The target, a phage-associated protein from Neisseria (possibly a single domain of it): MIDGIVSGKLQLKPKMLKTRRGTDYLIAKMTVYGYAAGNLRAVEMNADVIAFDRKLCHDLMQYEQGSILSICGVIRPVDEEELGGRETVLKITAMRIVDGYIYGQAKGKGRLFRLTV

The starting antibody Fv: VH: QVQLVQSGAEVKKPGSSVKVSCKASGGNIKIYTISWVRQAPGQGLEWMGGIFLIFDTINYAQKFQGRVTITADESTSTAYMELSSLRSEDTAVYYCARGPGSLRNPLRPFTLILDIWGQGTTVTVSS VL: QSALTQPASVSASPGQSITISCTGTSSDVGNLNNVSWYQQHPGKAPKLLIFDARKRPSGVSHRFSGSKSGNTASLTISGLQAEDEADYYCASIPELFTLVFGTGTKVTVL

Predicted starting complex, target first:
Amino acid sequence: MIDGIVSGKLQLKPKMLKTRRGTDYLIAKMTVYGYAAGNLRAVEMNADVIAFDRKLCHDLMQYEQGSILSICGVIRPVDEEELGGRETVLKITAMRIVDGYIYGQAKGKGRLFRLTV
Amino acid sequence: QVQLVQSGAEVKKPGSSVKVSCKASGGNIKIYTISWVRQAPGQGLEWMGGIFLIFDTINYAQKFQGRVTITADESTSTAYMELSSLRSEDTAVYYCARGPGSLRNPLRPFTLILDIWGQGTTVTVSS
Amino acid sequence: QSALTQPASVSASPGQSITISCTGTSSDVGNLNNVSWYQQHPGKAPKLLIFDARKRPSGVSHRFSGSKSGNTASLTISGLQAEDEADYYCASIPELFTLVFGTGTKVTVL
Repeated sequence: MIDGIVSGKLQLKPKMLKTRRGTDYLIAKMTVYGYAAGNLRAVEMNADVIAFDRKLCHDLMQYEQGSILSICGVIRPVDEEELGGRETVLKITAMRIVDGYIYGQAKGKGRLFRLTV
Repeated sequence: QVQLVQSGAEVKKPGSSVKVSCKASGGNIKIYTISWVRQAPGQGLEWMGGIFLIFDTINYAQKFQGRVTITADESTSTAYMELSSLRSEDTAVYYCARGPGSLRNPLRPFTLILDIWGQGTTVTVSS
Repeated sequence: QSALTQPASVSASPGQSITISCTGTSSDVGNLNNVSWYQQHPGKAPKLLIFDARKRPSGVSHRFSGSKSGNTASLTISGLQAEDEADYYCASIPELFTLVFGTGTKVTVL
């Protein structure tokens, strides 16, 4: 598990769901940008985002498909094996949207960064 | 190996309802997603909706909202699609199809990648 | 909500390669890799050929390949064979928990 910040692009508009007890939560799918180990090559990773905090869920619903944002939360890399393929996906429990945390560039442009595990 | 076996062909009158079953064998329907897709004679594929048990969620295509009901019985590994207020244009082959799921990645696009299909159920609506 | 646009038909001789286009918008094709392709022979259920724009499930011939550029996804069938004569559909996910199929393409082997 990694506590951290990721920057990426929403693949789809976030969606509100309800738990069996009726509590709202939000799910989203992102493309997260990073580096290949040992080389400065762009790497794209799929990230599955879940949020439980009511204010955070409301704020995330204001974003559109294709929006670029930074999220602070708990990051878990998970290997997936289905349909004859294997892929590492980031599972993120979001805690905050990070507005001022876009290193060296304007918000929304996407930045390459190296994930620390 | 997972198979989806659907109920048999049905002939219905306009204004009635039809309920098609889809039994998953060799797997756990709890982690699958089950979609319903129809195809009218000589026409293309049309997604009607799906049940996403891991998210406790059901979603319908807007065209069918209000007329279609999708349910599942986890104990028998069977999904159901009921279409009400039938018209002649509802004459079609109705398929169920599995979207593979994972408890480790419930948001995976694979939930709407239909890798296993039932054999189809022909529903004919005529007076 | 618009169906993804495919050519109505494509034909070629055995051994040739064909490419089937699937054109949508930025919201259903352009911003995503969530495009799948299905093959359907007459009277049969569809069969998955390609997922995530480019990936093949186990058991699908390497003659089938997928690609995506801009708002257009493409299915290429190389080394065309008689059994490839079928209808082909693309599909995409315009929003979570929603699937949209393309208009379909009939492939004829001459």

The site is a surface of strands and adjoining loops, where hydrophobic L12, L17, I27 and L83 lie among charged residues such as R20, D48, E80 and E82. Antibody residues are marked VH or VL and numbered sequentially along each chain; unmarked residues are the target's. Every structure and outcome here is a computed prediction, with no laboratory measurement behind it.

## Design 1: VH N105H/L107K and VL P94G/L96S

VH N105 hydrogen-bonds to D48 and E80, and VH L107 packs against I27, D48 and V49. VL P94 grazes L12 and Q65, while VL L96 rests on L12, K15 and I27. With all four replaced, predicted affinity falls sharply. No reliable pose emerges. Trading two interface leucines for polar residues probably costs hydrophobic packing, but no single replacement can be blamed.

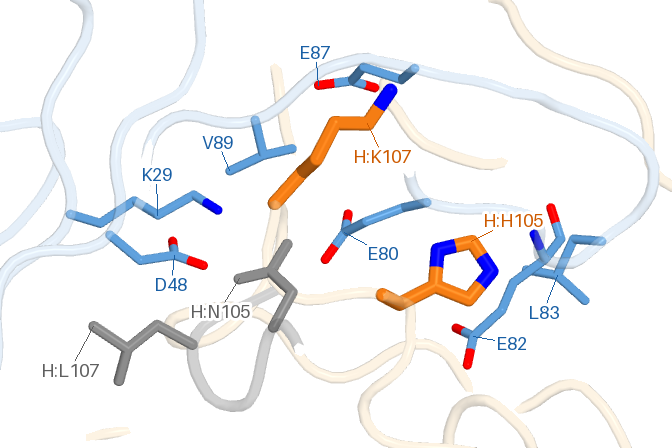
VH N105H/L107K laid onto the earlier pose near D48, E80 and E82, with old side chains gray, new ones orange and target residues blue. Here and below, any dashes link polar atoms that lie close in one sampled model; the discussion ignores those that don't recur across predictions.

## Design 2: VH D115E

VH D115, in CDR-H3, lies against L83. The longer acid ranks about level with the start. It keeps that contact, suggesting that either length fits, while VH L107 loses touch with I27.

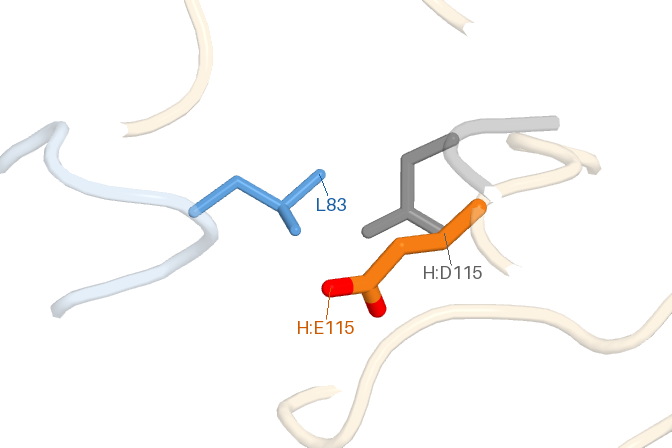
VH D115E beside L83.

## Design 3: VL K55V

VL K55, in CDR-L2, forms a salt bridge with E87. Predicted affinity is essentially unchanged. Valine only brushes G85, so the bridge may be worth little, or new packing elsewhere, such as VL P57 on L83, may offset its loss.

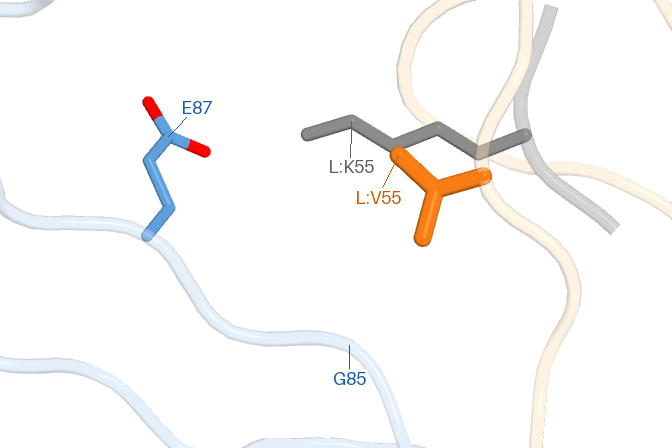
VL K55V with G85 and E87.

## Design 4: VH I113L

VH I113, in CDR-H3, only just reaches L83. The predicted effect of leucine is neutral. It packs more fully on L83, but VH R108 loses its packing on E82, perhaps an even trade.

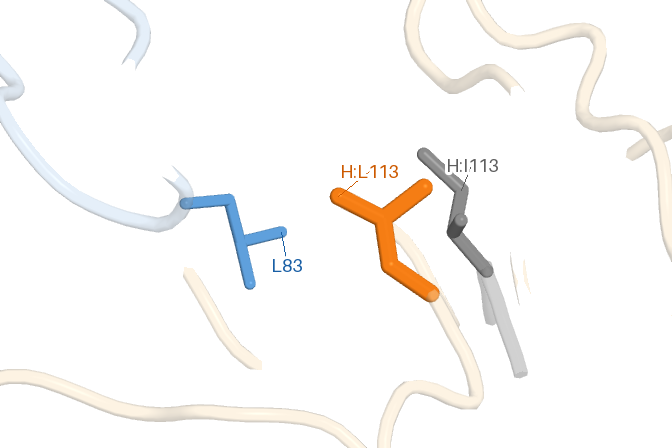
VH I113L next to L83.

## Design 5: VH R104Q

VH R104, also in CDR-H3, skims V78, D79 and K91. Glutamine leaves the ranking about where it was. A backbone hydrogen bond with K91 appears, and VH P100 comes off L83. The arginine seems to contribute little, and the start remains the best design so far.

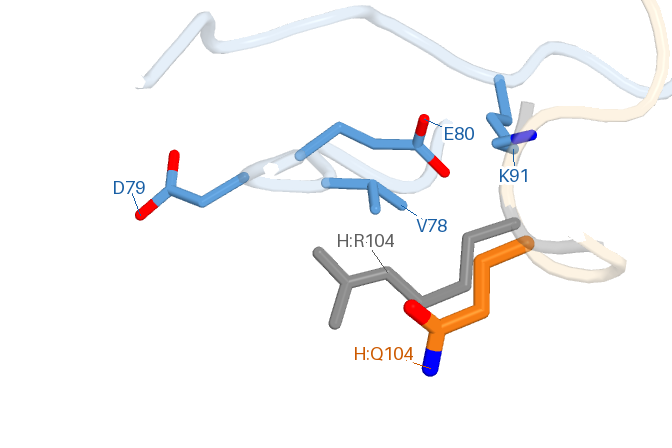
VH R104Q among V78, D79, E80 and K91.

## Design 6: VH L103E

VH L103 sits in CDR-H3 without a lasting target contact. With glutamate here, predicted affinity rises, and the replacement is kept. The new side chain makes no steady contact either. VH F55 gains I27 and VL L96 gains P14, while VH L107 leaves I27 and VH R108 loses its bridge to E82. These mixed changes do not explain the gain.

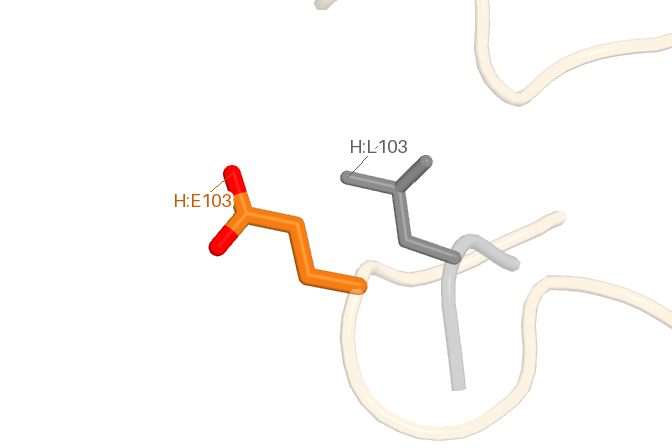
VH L103E, with no target residue close enough to draw.

## Design 7: VL N34Y

In the best design so far, VL N34 of CDR-L1 hydrogen-bonds to Q11. Tyrosine ranks higher and is carried forward. It still bonds to Q11 and now also packs on Q11 and K29. The ring probably helps by covering the aliphatic parts of these long side chains without sacrificing the polar contact.

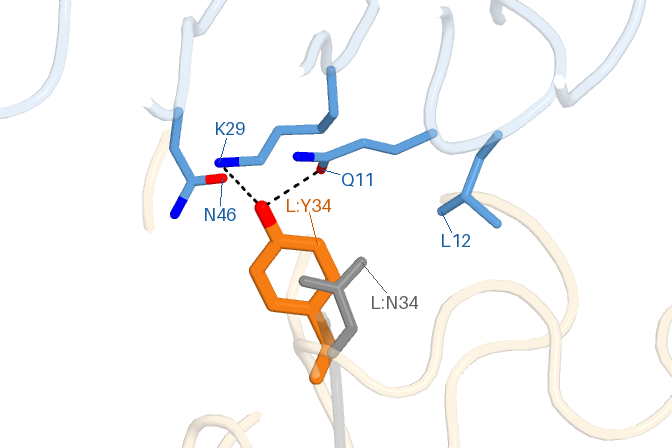
VL N34Y with Q11, L12, K29 and N46.

## Design 8: VL F51W

The framework residue VL F51 packs against L83. Tryptophan is expected to reduce affinity. It contacts E82 as well as L83, so extra contact alone is not enough; the larger ring may fit awkwardly against this loop.

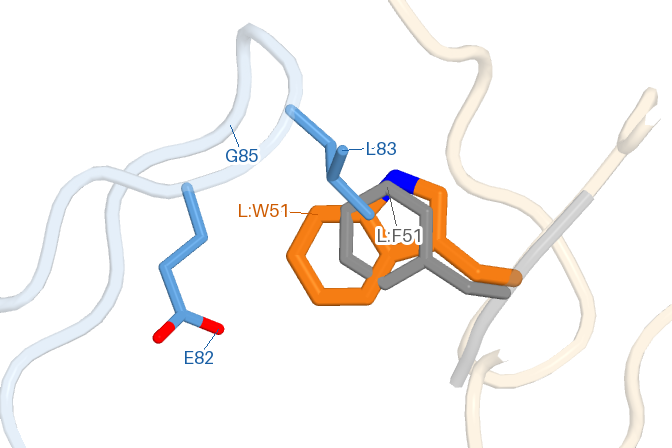
VL F51W near E82, L83 and G85.

## Design 9: VH I58T

VH I58, in CDR-H2, has no persistent contact with the target at this stage. The design ranks much like the best so far and is not kept. Threonine makes no steady contact either, which probably explains the indifference.

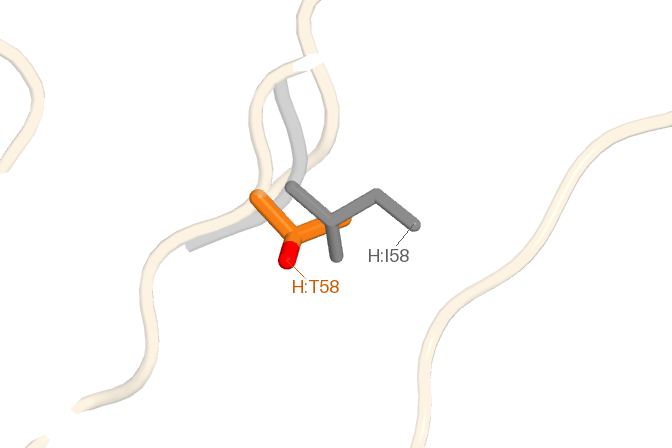
VH I58T, with no target residue near enough to show.

## Design 10: VL F51G

This replacement removes the VL ring that rests on L83. The predicted effect is negative. Glycine hardly reaches L83, and VH D115 loses it too, although VL K55 picks it up. With both larger and smaller residues ranking lower, phenylalanine looks well sized for this spot.

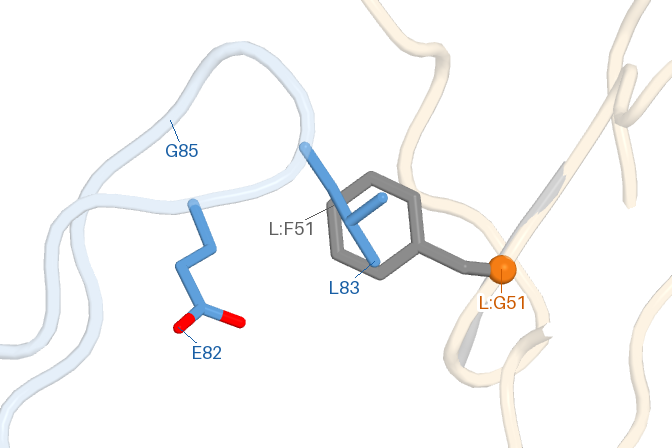
VL F51G near E82, L83 and G85.

## Design 11: VH I29L/F52L/R104D/D115E

VH I29 in CDR-H1 and VH F52 in CDR-H2 have no steady target contacts, VH R104 grazes V78, and VH D115 lies on L83. Predicted affinity rises sharply, making this the best design so far, with all four replacements retained.

Neither leucine makes a steady contact, VH D104 brushes V78 and K91, and VH E115 stays on L83. The gains are nearby in CDR-H3: VH P100 packs on E82, and VH N105 bonds to D48 and packs on V78. The loop may be better seated, and an aspartate could suit nearby K91. Still, no one replacement can take the credit, and VH D115E alone was neutral.

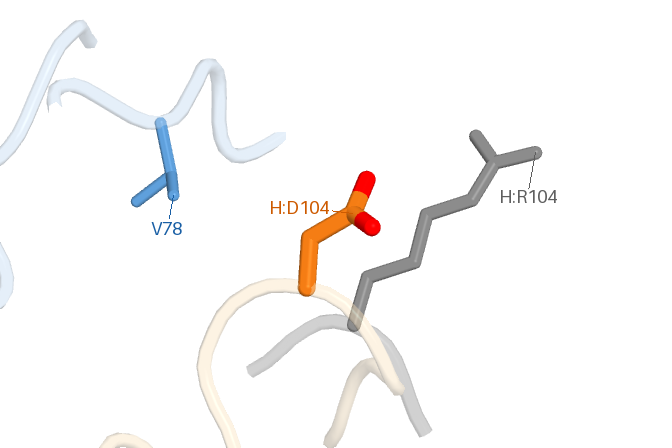
VH R104D beside V78.

## Design 12: VH L107N and VL F51W/P94F/T98V

VH L107 now packs on D48, V49 and I50, and VL F51 on L83. VL P94 and VL T98 lightly touch L12 and K15, respectively. The combination ranks far lower.

VH N107 keeps only D48, and VH N105 loses its bond to that residue. VL W51 stays on L83 and bonds to its backbone, while VL F94 and VL V98 remain marginal. Lost hydrophobic packing at VH 107 is a plausible cause, but VL F51W already ranked lower alone, and the effects cannot be separated.

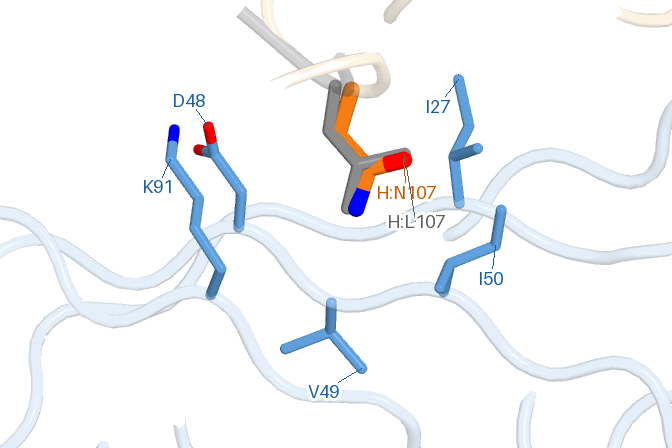
VH L107N with I27, D48, V49, I50 and K91.

## Design 13: VH T57I

VH T57, in CDR-H2, packs on L17 and hydrogen-bonds to Y25. Isoleucine is expected to reduce affinity greatly. The pose shifts, leaving it only glancing contact with K15 and L17. VH F55 loses I50, and VH D56 loses T19 and its backbone pairing with R20. The threonine hydroxyl, which isoleucine lacks, probably helps hold the whole loop in register.

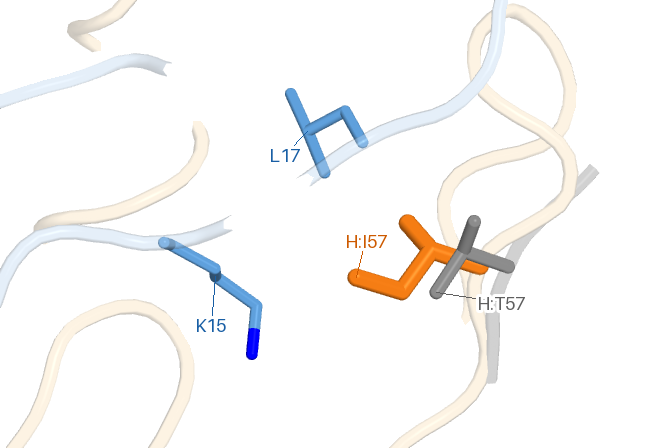
VH T57I near K15 and L17, with the old binder laid onto the new pose.

## Design 14: VH T111Q

VH T111, in CDR-H3, makes slight contact with K29. With glutamine, predicted affinity falls. The longer side chain hydrogen-bonds to K29, but VH R108 stops packing on E80 and VL P57 leaves L83. The new bond apparently does not repay the disturbance.

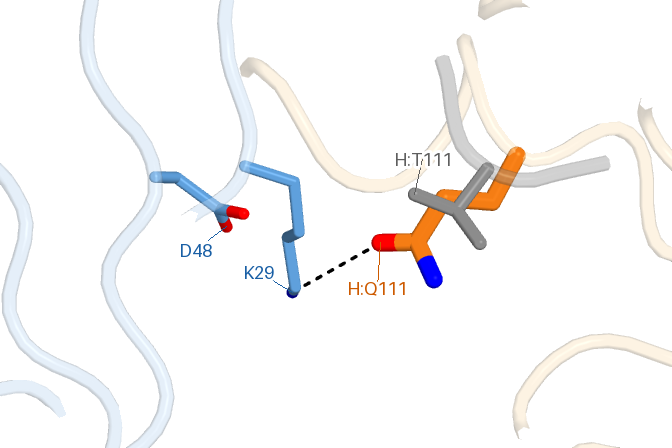
VH T111Q with K29 and D48.

## Design 15: VL L96Y

VL L96, in CDR-L3, nestles against L12, I27 and A28. The predicted effect of tyrosine is strongly negative. It packs on L12 and K15 and bonds to the K29 backbone, but gives up I27 and A28. The pose shifts, and VH D56 loses its salt bridge to R20. The ring is probably too large for the leucine's niche.

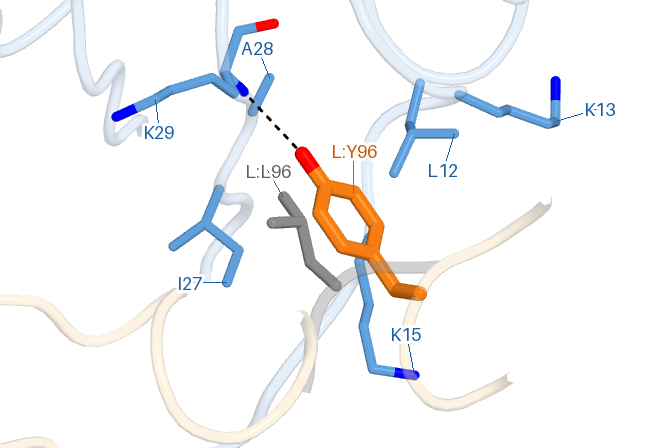
VL L96Y among L12, K15, I27, A28 and K29.

## Design 16: VH E115V

VH E115 rests against L83. The valine design ranks lower. That contact survives, while VH L107 trades I50 for I27 and VH R108 loses packing on E82. Since aspartate and glutamate performed alike, the acidic group may help organize CDR-H3, though the contacts do not show how.

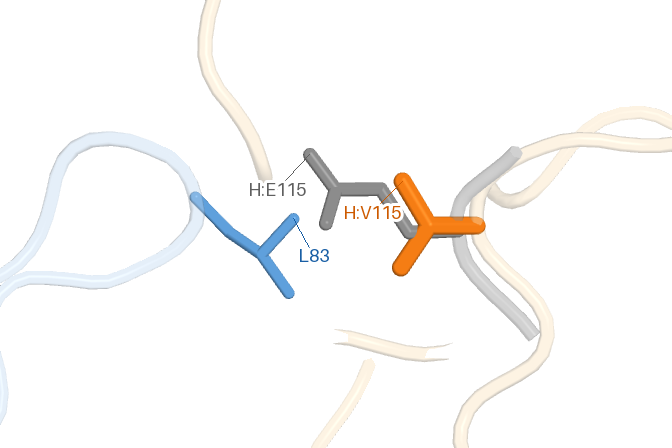
VH E115V beside L83.

## What the target favors

Design 11 is the best overall. It carries VH I29L/F52L/L103E/R104D/D115E and VL N34Y, ranks far above the start, and has a confidently predicted interface.

Its sequence: VH: QVQLVQSGAEVKKPGSSVKVSCKASGGNLKIYTISWVRQAPGQGLEWMGGILLIFDTINYAQKFQGRVTITADESTSTAYMELSSLRSEDTAVYYCARGPGSEDNPLRPFTLILEIWGQGTTVTVSS VL: QSALTQPASVSASPGQSITISCTGTSSDVGNLNYVSWYQQHPGKAPKLLIFDARKRPSGVSHRFSGSKSGNTASLTISGLQAEDEADYYCASIPELFTLVFGTGTKVTVL

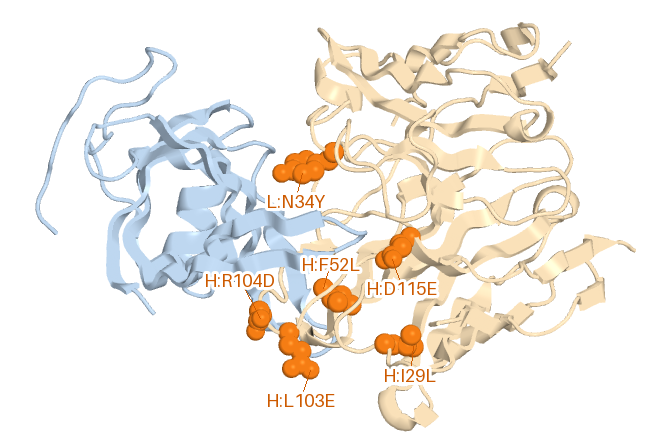
The whole final complex, with the target pale blue, the binder pale orange and side chains that differ from the start as orange spheres.

The predictions favor hydrophobic side chains of the right size: leucine at VL 96 against L12, I27 and A28, phenylalanine at VL 51 against L83, and probably leucine at VH 107 over V49 and I50. They also favor residues that both pack and hydrogen-bond, namely threonine at VH 57 for L17 and Y25, and tyrosine at VL 34 for Q11 and K29.

In the modelled complex, VH D56 pairs with R20, VH N105 bonds to D48 and E80, VH R108 bridges E80 and E82, and VH F110 covers L17, Y25 and I27, though none of these was tested singly. Acids are favored at VH 103 and 115, for reasons the contacts leave open.

The predictions argue against resizing VL F51, enlarging VL L96, putting a purely hydrophobic residue at VH 57 or 115, and lengthening VH T111 to reach K29. An added hydrogen bond is not expected to improve affinity here when it comes at the cost of established packing.